# Side-chain requirements for a nanobody against a Nocardiaceae single-stranded DNA-binding protein

The site on this Nocardiaceae single-stranded DNA-binding protein posed a mixed chemical problem. An acidic N-terminal stretch lay near strands where glycines and aliphatic side chains mingled with charges of both signs, so a binder had to accommodate polar and nonpolar surfaces together. All structures and effects on binding described here were computational predictions, not measurements.

Target sequence: MAEAPDPDRENPAAYEVLSERDFALLVKDPDSAVGRKIVLFGVVTQFDAATGTRQFRADTGPIQLESAYAYNQNTAVEARDAALVADVVEDDVVKMYVEVGGSVSYDTQIGGRTTVPGVIVNMIEIVD

Starting nanobody (VHH): QVQLQESGGGLVQPGGSLRLSCAASGSTISGYALGWYRQPPGKQREWVATINADGGARYADSVKGRFAISRDNAKNTVYLQMNDLKPEDTAVYYCNARRLFKESWGQGTQVTVSS

Computed backbone of the complex, before any changes:
């Protein structure tokens, strides 16, 4: 069943720019924030066959930073449409308009388990 | 996986009211964004209202002031109160629940507004 359009989904003005404090509070309990639309910046840390065609990992933050190494919030990302991220690769620095999707857990390569915030990308830009 | 079932649709005269219910099973709706969508005859499905996990609600311009979405996590149910109904509100109404990697739709309930 095709997903129905939400006119706010593609409207940048509908997305909150969070302070670092508000983002830290959101990340403590992402499940309580599911559905909120926010702006995130970050660097793509993994986008390959193991993550899938529209799913990737990024280190994120609520404000744009000068160094990709400064982003420190491991975040699971799903693009709403694979076409949105067709040109996105590992190490890209991105600005994303996202909907909070809750907490997600996955097994790590070394056998442990990690729980991180997850977001759904509705619009994305590769930035310098 | 959450399963959703709508109820409360029917035939109503213009200016009337209906309350739609959407009962969820299989998982709690806590931690989901919930929504109502509708498909008018011969048209594509359109967004009506969404309520976030924190209770924040948003509405399509065409229904603002007339419709109210609410959630009752204890009853695992989302509602749509529809007031001052108009013929253009005639549609199949669908309930939706969504979070990262998970989305569920109900089967729909018909609302017909006609004199």
């Amino acid at each position: 069943m095709a997903e129905a359009p939400d006119p706010d989904r593609e409207n940048p003005a509908a997305y909150e720019v969070l302070s670092e404090r508000d983002f830290a509070l959101l990340v403590k309990d992402p499940d309580s924030a599911v559905g909120r639309k926010i702006v995130l910046f970050g660097v793509v840390t993994q986008f390959d066959a193991a993550t899938g065609t529209r799913q990737f990992r990024a280190d994120t933050g609520p404000i744009q930073l000068e160094s990709a190494y400064a982003y420190n919030q491991n975040t699971a990302v799903e693009a709403r449409d694979a076409a949105l991220v067709a040109d996105v690769v590992e190490d890209d620095v991105v600005k994303m308009y996202v909907e909070v999707g809750g907490s997600v857990s996955y097994d790590t390569q070394i056998g442990g388990r990690t729980t991180v915030p997850g977001v759904i990308v509705n619009m994305i830009e590769i930035v310098d | 996986q959450v399963q959703l079932q709508e109820s409360g649709g029917g035939l109503v005269q213009p200016g009337g009211s209906l309350r739609l219910s959407c009962a969820a099973s299989g998982s709690t709706i806590s931690g989901y964004a919930l929504g109502w969508y509708r498909q008018p005859p011969g048209k594509q499905r359109e967004w009506v209202a969404t309520i976030n996990a924190d209770g924040g609600a948003r509405y399509a311009d065409s229904v603002k002031g007339r419709f109210a979405i609410s959630r009752d996590n204890a009853k695992n149910t989302v509602y749509l109160q529809m007031n001052d109904l108009k013929p253009e509100d005639t549609a199949v109404y669908y309930c939706n629940a969504r979070r990262l990697f998970k989305e569920s739709w109900g089967q729909g309930t018909q609302v017909t507004v006609s004199s």

Residues were numbered sequentially along each chain, not by an antibody scheme. Mutations refer to the binder, and each candidate was built from and compared with the working design, the best up to that point.

## CDR contacts along the strands and helices

G31K+L100N was a poorer predicted binder than the starting design. In CDR1, Gly31 had only grazed target Asp31 and Val34. In CDR3, Leu100 had packed against target Gly101, Val104, Gly118, Val119 and Ile120, with a backbone hydrogen bond to that Gly101. A polar amide probably suited this nonpolar patch badly, but the candidate could not be placed reliably and the lysine may have contributed.

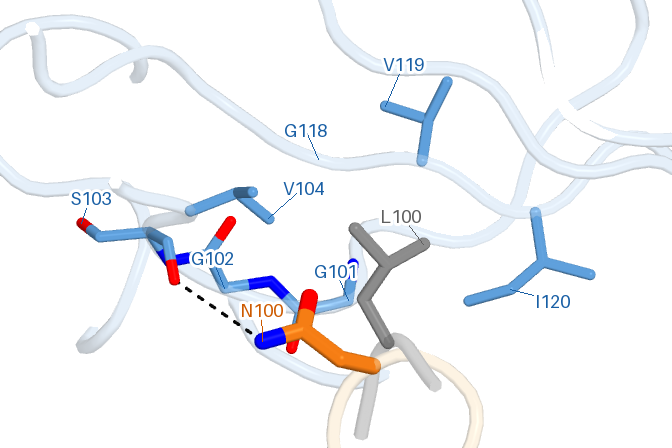
L100N is shown near target Gly101, Val104 and Ile120, with the old side chain gray, the new one orange and target residues blue. Throughout, dashed lines are the polar contacts of just the one model drawn; the discussion ignores those that don't recur across predictions.

R58W gave a large predicted loss. Arg58 in CDR2 had formed salt bridges with target Asp6 and Asp8, despite the like charge of target Lys37 nearby. No dependable model emerged with tryptophan, which is neutral and presumably could not replace that pairing.

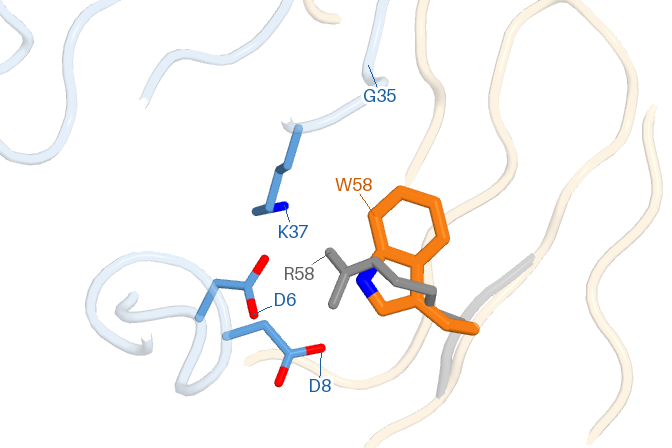
R58W is overlaid on the earlier pose beside target Asp6, Asp8 and Lys37.

N52Q+F101Y was predicted to be strongly deleterious. Asn52 in CDR2 had rested on target Gly35, while Phe101 in CDR3 had packed against target Gln55, Glu78 and Val104. Either the longer amide or the added hydroxyl may have been hard to accommodate; the binding mode was too uncertain to tell.

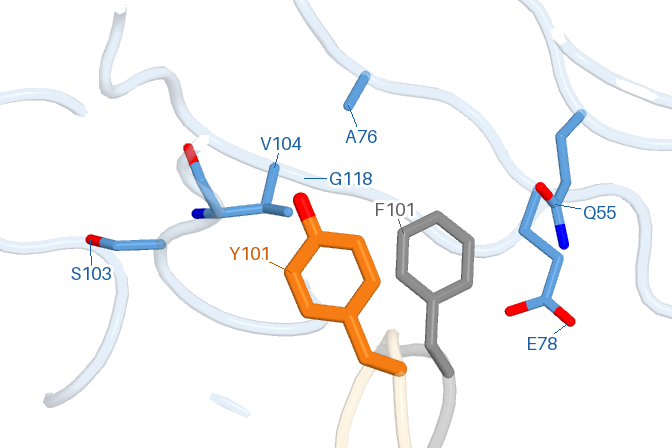
F101Y is superimposed on the earlier pose near target Gln55, Glu78 and Val104.

With D54Y, computed binding went down sharply. Asp54 in CDR2 had made a backbone-to-backbone hydrogen bond with target Ser32. Tyrosine could in principle keep that bond, so the old contact did not explain the loss, and the candidate had no trustworthy pose to inspect.

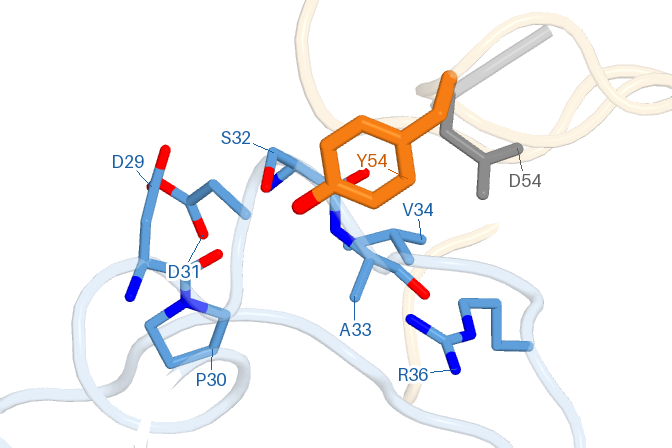
D54Y is laid onto the earlier pose near target Asp31, Ser32 and Arg36.

R99H+F101R was expected to be a much weaker binder. Arg99 in CDR3 had formed a salt bridge with target Asp31 and a hydrogen bond to the backbone of target Ser103. Histidine is shorter and mostly uncharged, while arginine at 101 put a charge where a ring had packed. Either could have accounted for the poorly defined complex.

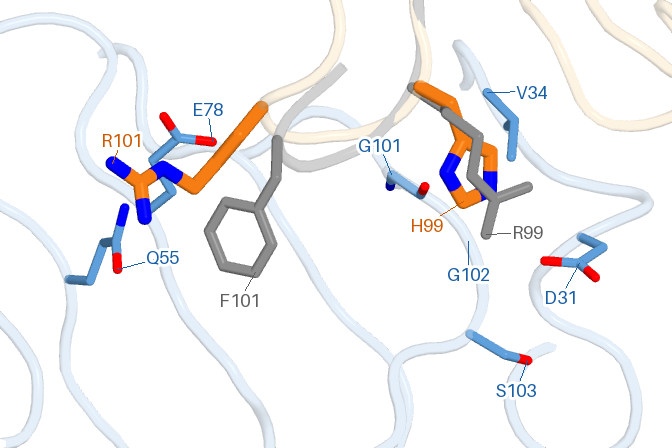
R99H and F101R are overlaid on the earlier pose near target Asp31, Ser103, Gln55 and Glu78.

D54Y+R99N also produced a large predicted loss, with the nanobody's position unresolved. Asparagine lacked the charge and reach that Arg99 had offered target Asp31. However, D54Y had been strongly deleterious alone, so the cost of R99N could not be established.

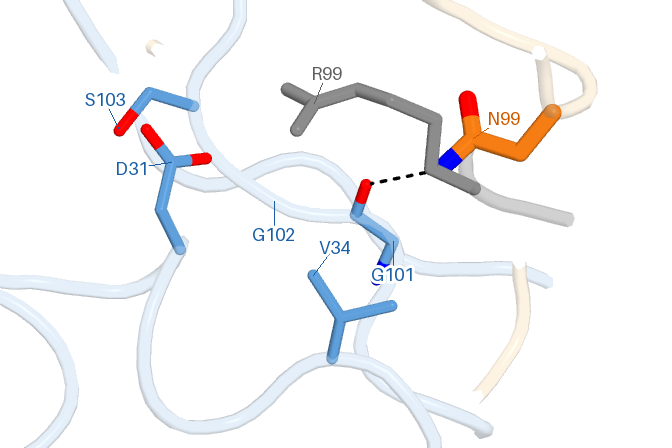
R99N is shown with target Asp31, Gly102 and Ser103.

D54Q+R58I was a far poorer predicted binder and lacked a reliable pose. Glutamine removed the negative charge next to target Ser32, and isoleucine could not form salt bridges with target Asp6 and Asp8. The result agreed with R58W without isolating either mutation.

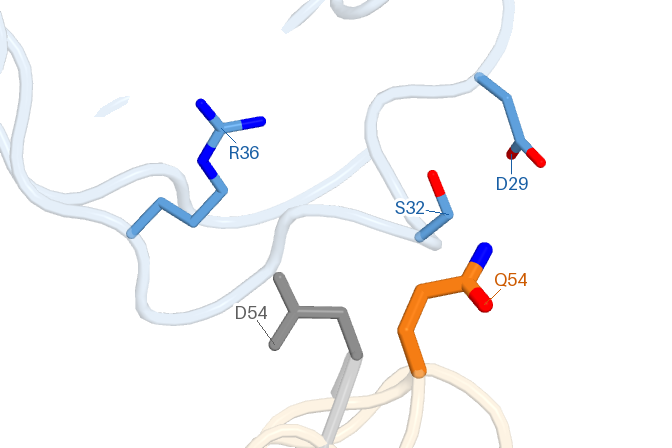
D54Q is shown beside target Asp29, Ser32 and Arg36.

Computed binding fell steeply with N52Y+L100Q. Tyrosine added bulk where Asn52 had met target Gly35, and glutamine brought an amide to the nonpolar patch around target Val104. Both were plausible liabilities, but no credible arrangement of the chains was obtained to distinguish them.

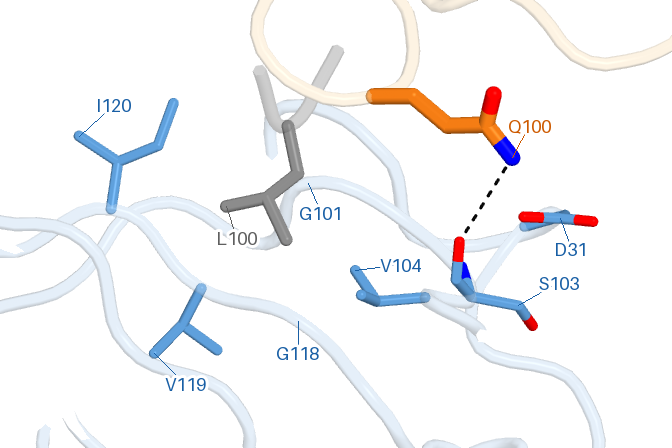
L100Q is shown among target Gly101, Val104, Val119 and Ile120.

## CDR1 and CDR3 around target Val34

Y32I was predicted to be highly deleterious. Tyr32 in CDR1 had only brushed target Val34, too little contact to explain the result. The ring may have supported the binder's own loop structure, an idea the uncertain model could not test.

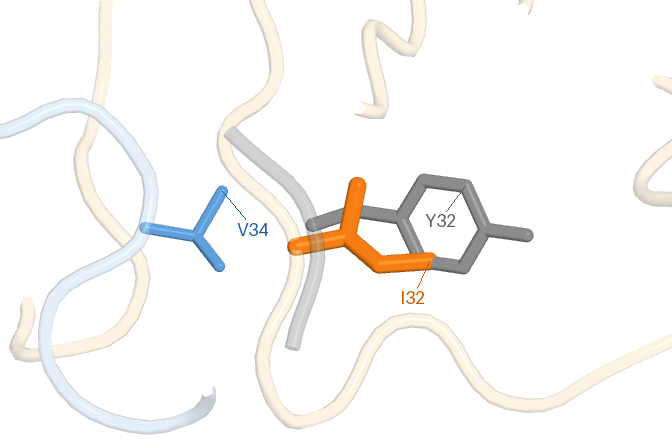
Y32I is superimposed on the earlier pose next to target Val34.

A33I+R99Y was expected to bind much more weakly, and its orientation remained unclear. Ala33 in CDR1 had packed on target Val34, where a branched side chain might have been crowded. Tyrosine at 99 also gave up the charge that paired with target Asp31, leaving the cause ambiguous.

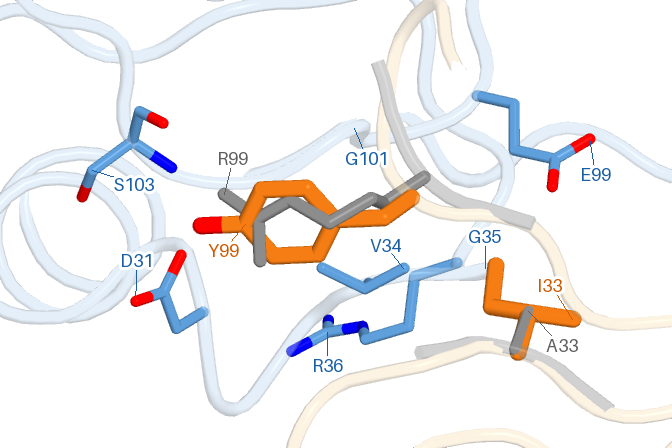
A33I and R99Y are laid onto the earlier pose near target Asp31, Val34 and Ser103.

## The target's strand surface and its surroundings

R58I+L100P brought a large predicted loss, with no well-defined complex. Isoleucine again removed the charge facing target Asp6 and Asp8. Proline, although nonpolar, restricts the backbone and lacks an amide hydrogen, so it may have disturbed the backbone pairing with target Gly101.

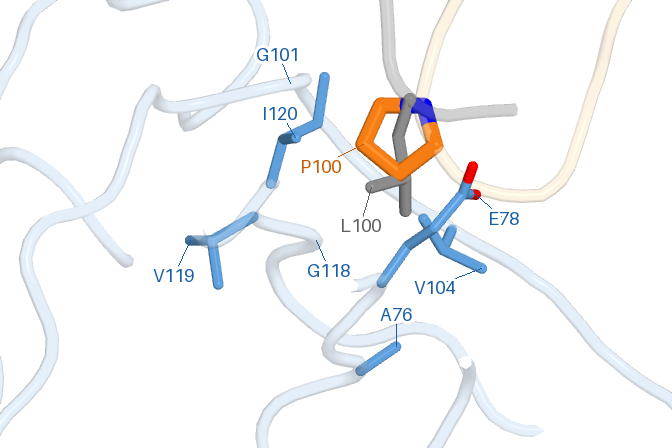
L100P is shown near target Gly101, Val104 and Gly118.

L100H was a much poorer predicted binder. Its pose was unreliable, but as a lone mutation it tied the loss to position 100. A flat, polar imidazole seemed a poor substitute for leucine against target Val104, Val119 and Ile120.

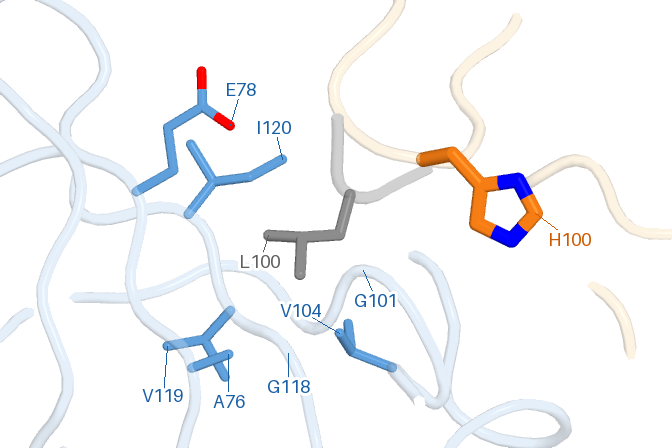
L100H is shown with target Val104, Val119 and Ile120.

G31L+F101M gave a predicted gain and became the working design. Leu31 packed on target Asp31, which glycine had hardly reached. Met101 kept the packing on target Glu78, lost the backbone hydrogen bond to it, and exchanged target Gln55 and Val104 for Arg80 and Ile120. Elsewhere, binder Asp54 met target Arg36, and binder Leu100 traded target Val119 for Gly102. Methionine's flexibility may have suited this partly polar edge, although neither mutation could be credited separately.

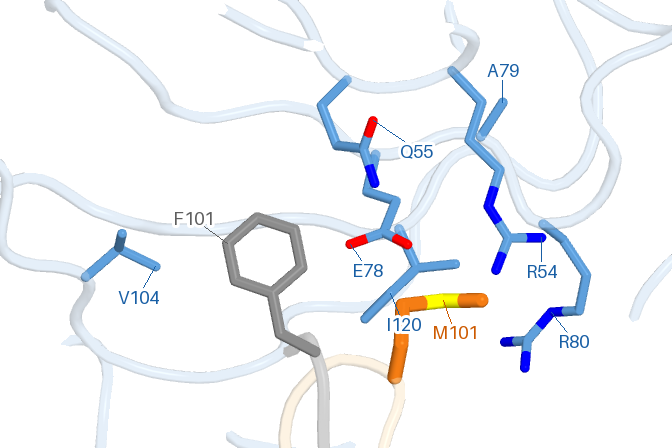
F101M is shown near target Gln55, Glu78, Arg80 and Ile120.

Adding L100I was predicted to be beneficial, and the mutation was carried forward. Ile100 retained the backbone hydrogen bond to target Gly101 and the packing on target Gly101, Val104 and Gly118, while trading target Gly102 for Glu78 and Val119. Isoleucine is nonpolar like leucine but branches closer to the backbone, which perhaps fitted the strands better.

Contacts also shifted elsewhere. Framework Arg45 and Trp47 gained backbone hydrogen bonds with target Ala4, and Trp47 packed on target Asp6. Binder Tyr37, Asp54 and Met101 lost their packing on target Ala4, Arg36 and Glu78, respectively.

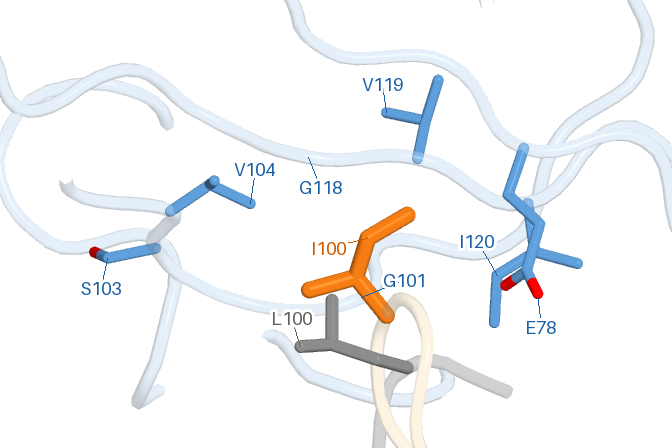
L100I is shown among target Glu78, Gly101, Val104, Gly118 and Val119.

With L31G+R98Y, computed binding went up, and the candidate became the working design. Restoring Gly31 gave up the packing on target Asp31. Arg98 in CDR3 had packed on target Ile120 but lay near the like charge of target Arg80. Tyr98 kept that packing and also hydrogen-bonded to and packed against target Glu99. Binder Asp54 regained its backbone bond with target Ser32, and binder Ile100 reached target Ala76. Relief of charge repulsion was a plausible explanation, though the reversion may also have mattered.

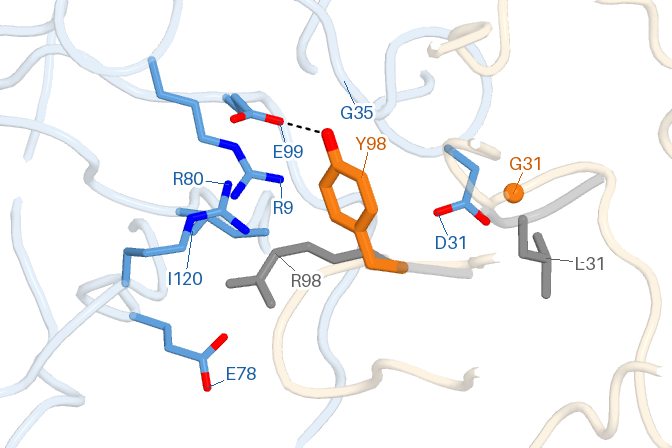
R98Y and L31G are shown with target Arg80, Glu99, Ile120 and Asp31.

## The assembled interface

The best design overall differed from the start by R98Y+L100I+F101M, all in CDR3. It had a confidently modelled interface and was expected to be a much stronger binder than the starting nanobody.

Final sequence: QVQLQESGGGLVQPGGSLRLSCAASGSTISGYALGWYRQPPGKQREWVATINADGGARYADSVKGRFAISRDNAKNTVYLQMNDLKPEDTAVYYCNAYRIMKESWGQGTQVTVSS

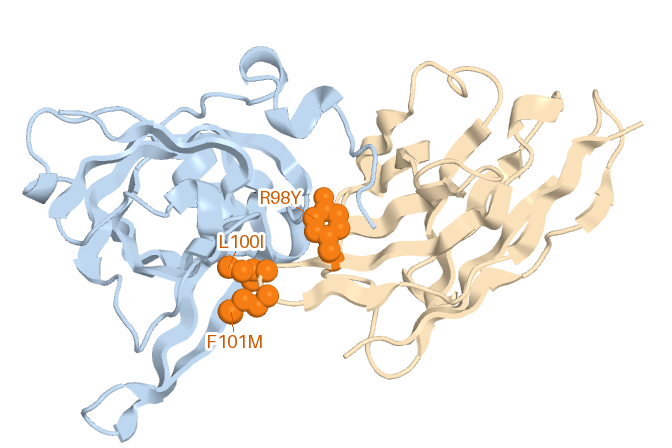
The final complex is shown with the target pale blue, the binder pale orange and side chains that differ from the start as orange spheres.

The predictions favored an aliphatic residue at binder position 100, preferably isoleucine, lying over target Val104 and Val119 and backbone-paired with target Gly101. They also favored keeping binder Arg58 opposite target Asp6 and Asp8. Binder Arg99 opposite target Asp31, a neutral hydrogen-bonding Tyr98 against target Glu99, and a flexible Met101 against target Glu78 and Val104 completed the preferred pattern, though these positions were tested only in combinations. Framework Arg45 and Trp47 held the target's N-terminal stretch in the model but were never varied.

The predictions argued against histidine at binder position 100, tryptophan at 58, tyrosine at 54 and isoleucine at 32, each deleterious alone. With less certainty, they disfavored amides or proline at 100, loss of the positive charge at 99, and larger side chains at 33 and 52, where the binder lay against target Val34 and Gly35.